Sequence variants of a minibinder against a Streptomyces barrel-like protein

The target is an allene oxide cyclase barrel-like domain-containing protein from Streptomyces: MSKVTNSGTGDTSGLPELSILDGRHRLAVHGLTIHQDSFTIRYTITPPLPGGDDEASILLFLEAEDDLGRTYSDWGGAFGRSPDGTHTDGSITGQPAVAAGAGEIRARITFLRDGEEFPYALTLPLP

The starting design is a 69-residue minibinder: RVLFRSYRYEPPYRAKIDGKDVIIAAVKDDDGERYYKIAAPDDRGKKRHFRYLPVDEDEIEPISAEDLQ

Structure prediction before any mutation:
Amino acid sequence: MSKVTNSGTGDTSGLPELSILDGRHRLAVHGLTIHQDSFTIRYTITPPLPGGDDEASILLFLEAEDDLGRTYSDWGGAFGRSPDGTHTDGSITGQPAVAAGAGEIRARITFLRDGEEFPYALTLPLP
Amino acid sequence: RVLFRSYRYEPPYRAKIDGKDVIIAAVKDDDGERYYKIAAPDDRGKKRHFRYLPVDEDEIEPISAEDLQ
Repeated sequence: MSKVTNSGTGDTSGLPELSILDGRHRLAVHGLTIHQDSFTIRYTITPPLPGGDDEASILLFLEAEDDLGRTYSDWGGAFGRSPDGTHTDGSITGQPAVAAGAGEIRARITFLRDGEEFPYALTLPLP
Repeated sequence: RVLFRSYRYEPPYRAKIDGKDVIIAAVKDDDGERYYKIAAPDDRGKKRHFRYLPVDEDEIEPISAEDLQ
């Protein structure tokens, strides 16, 4: 990913990191958890997303499919500022269960802020 | 048949459910049930949740476009 990004300094764990929201933030995927009936993408955003009553609402949406052609529905999630205030911790979940034999999840996470959509494509390897 | 019309407010929009302010982020139909993606309003220090819930449509009180500012 990214041509000459300083995030991750060319080191990757195989999980995506990308610039989001007009370059104001960076999103790093920190995990993909497989459950019996769903999967959850865990991420951080640095610097943290704005919060409080004086900030615009940000909504998150997931579209996902795998390399076998199966599709997965958005089941929502949550995010909030980390206890030390340095980043946003978040998760978003898709369902149903990941198909056996799938090698990757191809996700699109869309941020909606003040009526403007900011879609981002992610490819997440499966174990 | 009067209602090929949609609601005045298409998601996303602000609304009240049981007197609480929420954002209706999306709607979907699944197996004959309608689910609404309900997001908590922004609130300092709280985790913001955005989950699909099966809420009766008549329990949703949309806020006018003037109130979405």

The site consists mainly of two target strands, one carrying the hydrophobic Leu59, Leu60 and Phe61, the other running from Ser73 to Arg81. The binder's fourth strand pairs with the latter through backbone hydrogen bonds to Gly77 and Phe79. All structures and binding outcomes here are computed, not measured. Each mutant is made from, and compared with, the best design so far, called the parent sequence.

The first mutant combines R14L and Y52E. Binder Arg14 only grazes target Ser57, while Tyr52 rests against target Asp74 and Trp75. Predicted affinity decreases, and no reliable complex emerges. Glutamate may be repelled by Asp74, although the two mutations are not separated.

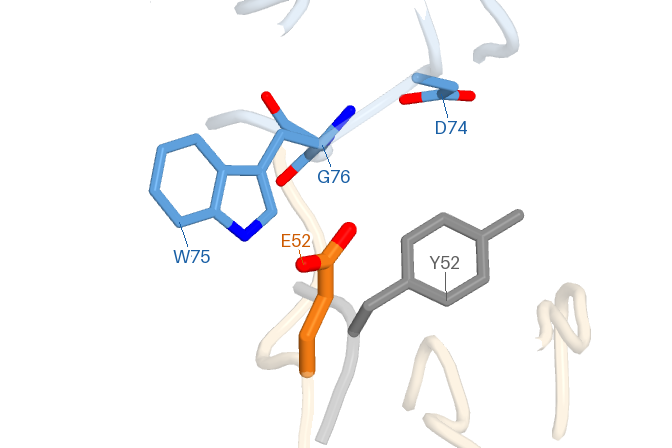
Y52E overlaid on the parent's pose, with the old side chain gray, the new one orange, and target Asp74, Trp75 and Gly76 blue. Throughout, dashed lines are the polar contacts of just the one model drawn; the text goes by what most predictions agree on, which may be fewer bonds.

F50K and Y52Q both alter the binder's pairing strand, where Phe50 contacts target Leu60, Ile92 and Gly76 through Phe79. Modelled binding goes down. The mutant's placement is uncertain, but removing two aromatic rings plausibly costs packing.

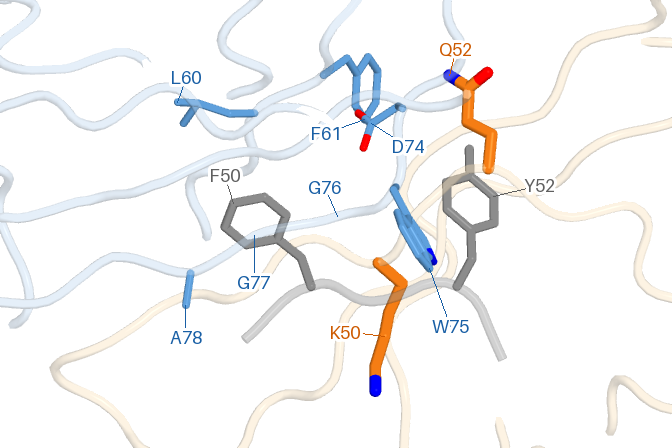
F50K and Y52Q near target Leu60, Asp74, Trp75 and Gly77.

D42A trims a binder loop residue that brushes target Gly52, Asp53 and Ala56. The predicted consequence is a loss of binding, with no well-defined complex. Such faint contacts do not explain the result.

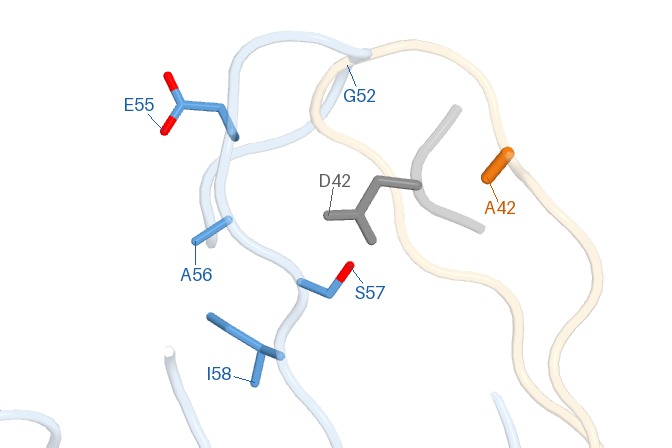
D42A overlaid on the parent's pose, near target Gly52, Glu55 and Ala56.

D30R reverses a charge on the binder's second strand, where Asp30 has no lasting target contact. The model estimates that it boosts binding greatly. Arg30 hydrogen-bonds to target Gln95, probably thanks to its longer reach, and binder Phe50 trades contact with target Ile92 for Leu59. This mutant becomes the parent sequence.

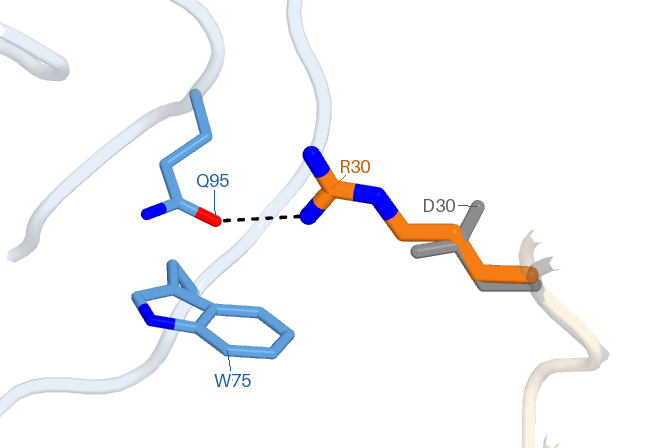
D30R with target Trp75 and Gln95.

Y35R and K47E replace binder residues lying against target Trp75 and Phe79, respectively. With both in place, binding is expected to be far weaker. No dependable structure results, and disturbing either contact with a target ring could be responsible.

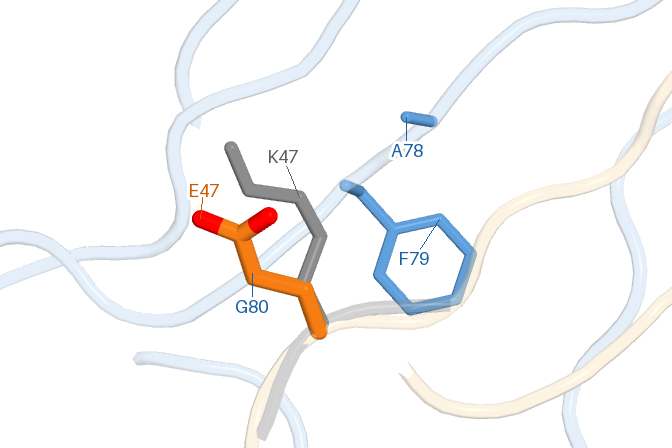
K47E beside target Ala78, Phe79 and Gly80.

Y35F and Y52H change two binder tyrosines that touch target Trp75, with Tyr52 also meeting Asp74 and Gly76. Predicted affinity falls sharply, leaving the binding geometry unresolved. Both replacements are aromatic, which suggests that a ring alone is insufficient at one or both positions.

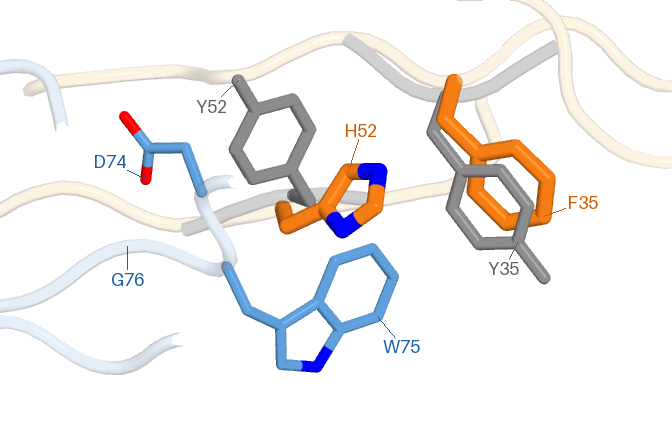
Y35F and Y52H overlaid on the parent's pose, with target Asp74, Trp75 and Gly76.

K28T is paired with F50R. Binder Lys28 hydrogen-bonds to target Ser73 and the Asp74 backbone and leans on Trp75, while Phe50 sits against target Leu59, Leu60, Gly77 and Phe79. Computed binding is far down, without a settled pose. Threonine may be too short for lysine's bonds, and arginine brings charge among the leucines.

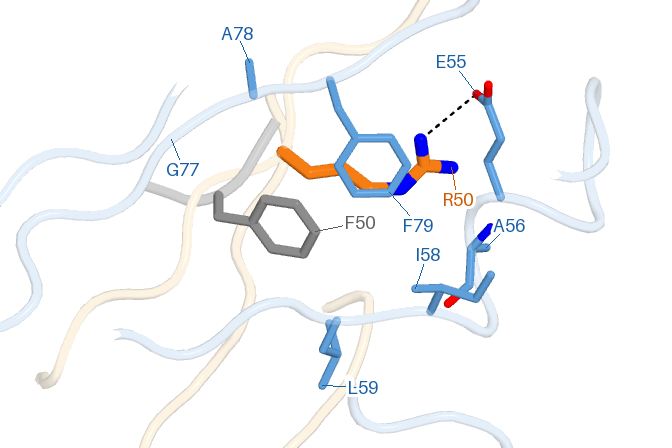
F50R near target Ile58, Leu59, Gly77 and Phe79.

R48Y and Y52L alter binder Arg48, which pairs backbones with target Phe79 and packs against it, and Tyr52, beside target Trp75. The modelled result is a large loss, with no trustworthy complex. Leucine may poorly replace the flat tyrosine ring, though R48Y could also contribute.

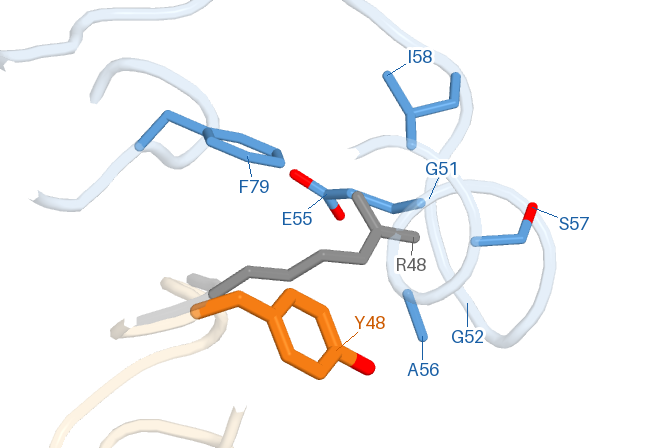
R48Y with target Ala56, Ser57, Ile58 and Phe79.

A26F enlarges a binder residue that skims target Phe61, and R48L changes the partner of target Phe79. By the model's estimate, binding is greatly diminished. Leu48 keeps the Phe79 contacts, but Phe26 finds no stable partner. Binder Ala25 loses target Phe61, and the hydrogen bonds to target Ser73 and Gln95 disappear, suggesting that the added bulk displaces the binder's second strand.

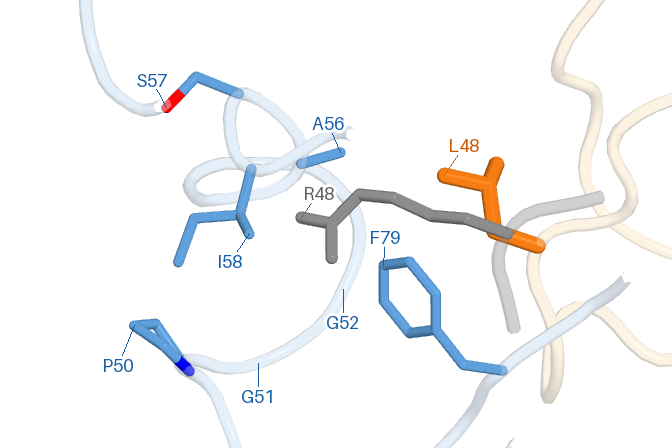
R48L with target Pro50, Ala56 and Phe79.

K28V and R48F replace the binder lysine that meets target Ser73 through Trp75 and the arginine against target Phe79. With these in place, predicted binding is much weaker and the pose indeterminate. Valine cannot supply lysine's side-chain hydrogen bonds, a likely part of the cost.

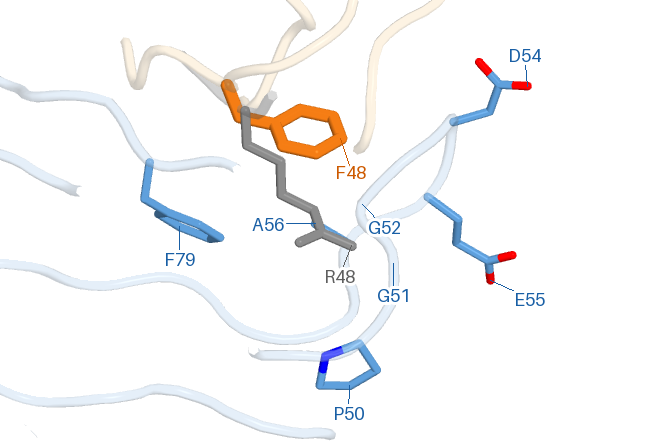
R48F with target Pro50, Glu55, Ala56 and Phe79.

R48Q and F50Q put glutamines at the binder positions paired with target Phe79 and Gly77, removing the ring beside target Leu59 and Leu60. Modelled binding goes up. The strand pairing persists, Gln50 hydrogen-bonds to the backbone of target Ile58 and Leu60 while touching Leu59, and binder Tyr52 gains a hydrogen bond to target Asp74. The amide appears to satisfy backbone groups that a phenyl ring cannot, although neither mutation is tested alone. Both enter the parent sequence.

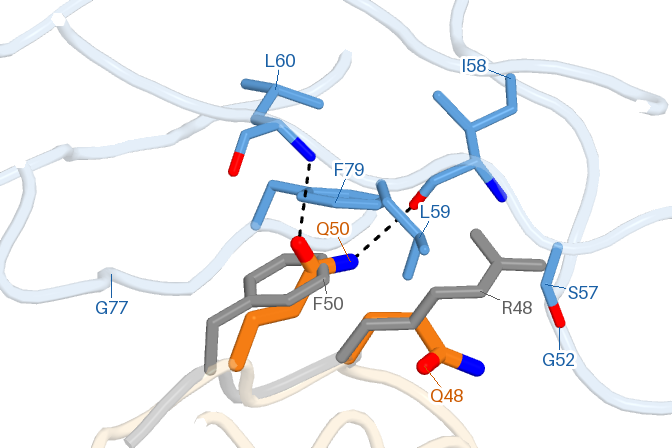
R48Q and F50Q with target Ile58, Leu59, Leu60, Gly77 and Phe79.

Q50W exchanges that backbone-binding amide for a large ring. The computed consequence is a large loss of binding. Trp50 packs broadly, including against target Leu60, Phe79 and Ile92, and hydrogen-bonds to Asp74, while binder Gln48 picks up the target Ile58 backbone. However, Gln50's side-chain bonds vanish, binder Tyr52 loses its Asp74 bond and Gly76 contact, and binder Lys28 leaves Trp75. Extra packing apparently cannot replace this network.

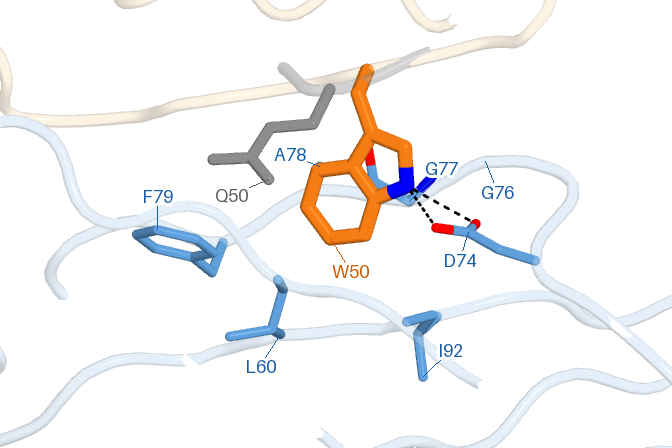
Q50W among target Leu60, Asp74, Phe79 and Ile92.

K46E changes a binder loop residue at the fringe of target Gly80 and Arg81, and H49M changes one resting on target Ala78. The model estimates improved binding, and both mutations join the parent sequence. The contacts are unchanged and do not explain the gain. Glutamate might favor the nearby Arg81, or methionine might fit Ala78 better.

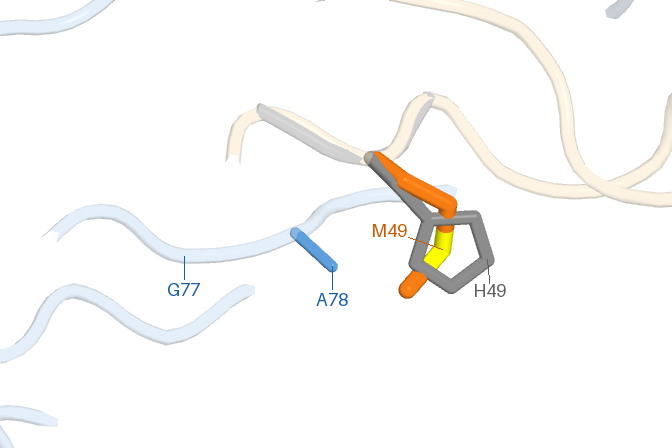
H49M beside target Gly77 and Ala78.

I23T and A25K alter binder residues that cover target Leu59, with Ala25 also touching Phe61. With both present, expected binding is far weaker, and no clear arrangement is found. Polar side chains probably suit this hydrophobic patch poorly.

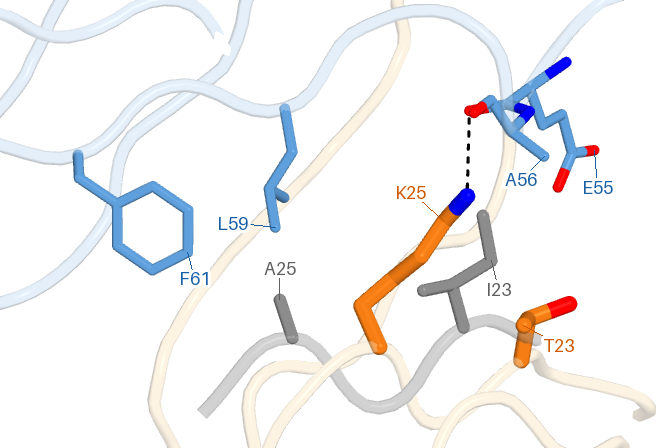
I23T and A25K near target Leu59 and Phe61.

D67L changes a loop residue near the binder's C-terminus that has no persistent target contact. Predicted affinity is about the same. Leucine likewise finds no partner, and the parent sequence keeps Asp67.

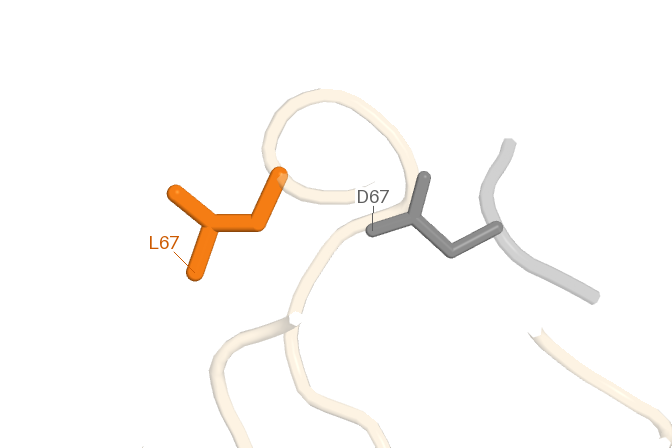
D67L, with the parent binder overlaid on the mutant's pose and no target residue close enough to draw.

K37Y accompanies Q50F. Binder Lys37 forms a salt bridge with target Asp74 and, like Gln50, hydrogen-bonds to the target Leu60 backbone. Computed binding drops steeply, with no credible pose. The two rings probably cannot reproduce these polar links.

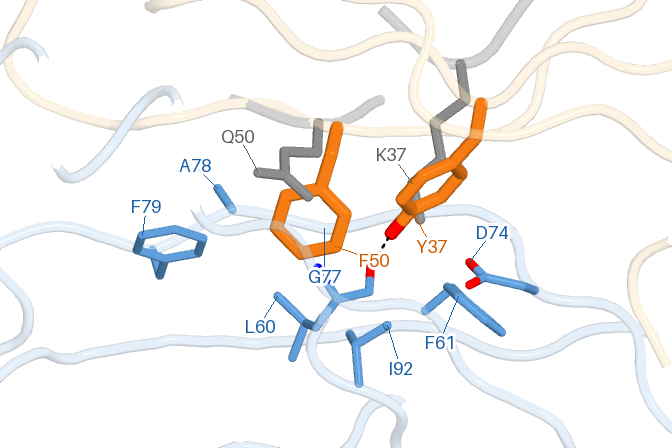
K37Y and Q50F with target Leu60, Phe61, Asp74 and Phe79.

K47T shortens the binder lysine against target Phe79, and Y52F removes the hydroxyl that can bond to target Asp74. A large loss of binding is predicted. Thr47 still touches Phe79 and adds a backbone hydrogen bond to it, but Phe52 no longer holds the target. This points to the hydroxyl as an anchor, without excluding a cost from K47T.

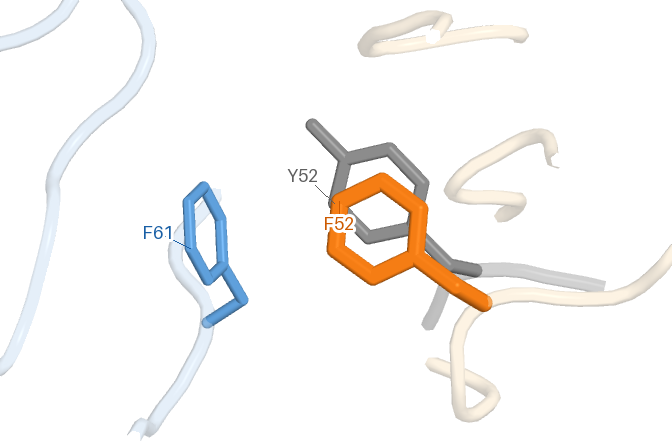
Y52F and target Phe61, with the parent binder overlaid on the mutant's pose.

A25R and K28E change the binder alanine over target Leu59 and Phe61 and the lysine bonded to target Ser73 and Asp74. The model estimates greatly diminished binding and cannot place the binder reliably. Arginine may crowd the hydrophobic patch, while glutamate brings like charge toward Asp74.

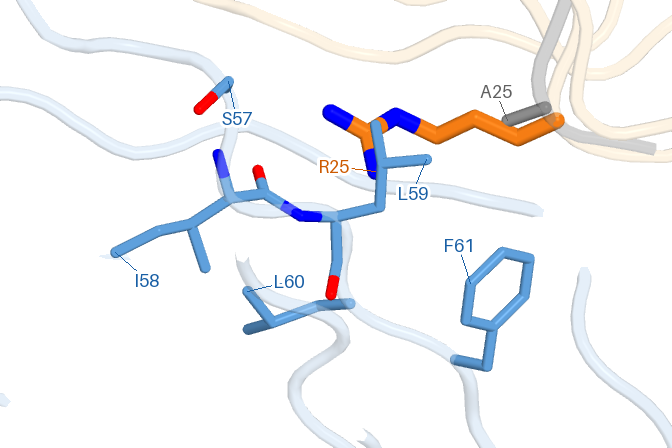
A25R overlaid on the parent's pose, with target Ser57 through Phe61.

The best design carries D30R, K46E, R48Q, H49M and F50Q, has a confidently modelled interface, and is predicted to bind far better than the start: RVLFRSYRYEPPYRAKIDGKDVIIAAVKDRDGERYYKIAAPDDRGEKQMQRYLPVDEDEIEPISAEDLQ

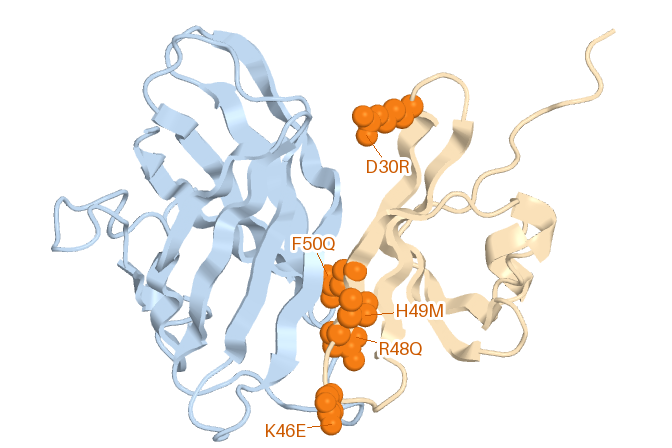
The final complex, with the target pale blue, the binder pale orange and side chains differing from the start as orange spheres.

The predictions favor a binder whose positions 48 and 50 pair backbones with target Phe79 and Gly77. Glutamine serves at both, and at 50 it also reaches the backbone of target Ile58 and Leu60. Around target Asp74 and Trp75, they favor binder lysines at 28 and 37, tyrosines at 35 and 52, and arginine at 30, which lies against Trp75 in the final complex. Nonpolar binder Pro12, Ile23 and Ala25 cover the patch around target Leu59, binder Lys47 rests on Phe79, and binder Glu46 and Met49 are favored as a pair.

The predictions disfavor tryptophan at binder position 50 and alanine at 42. On the less direct evidence of double mutants, they also argue against replacing Tyr52, Lys28 or Lys37, adding bulk at 26, or placing positive charge at 25 or 50.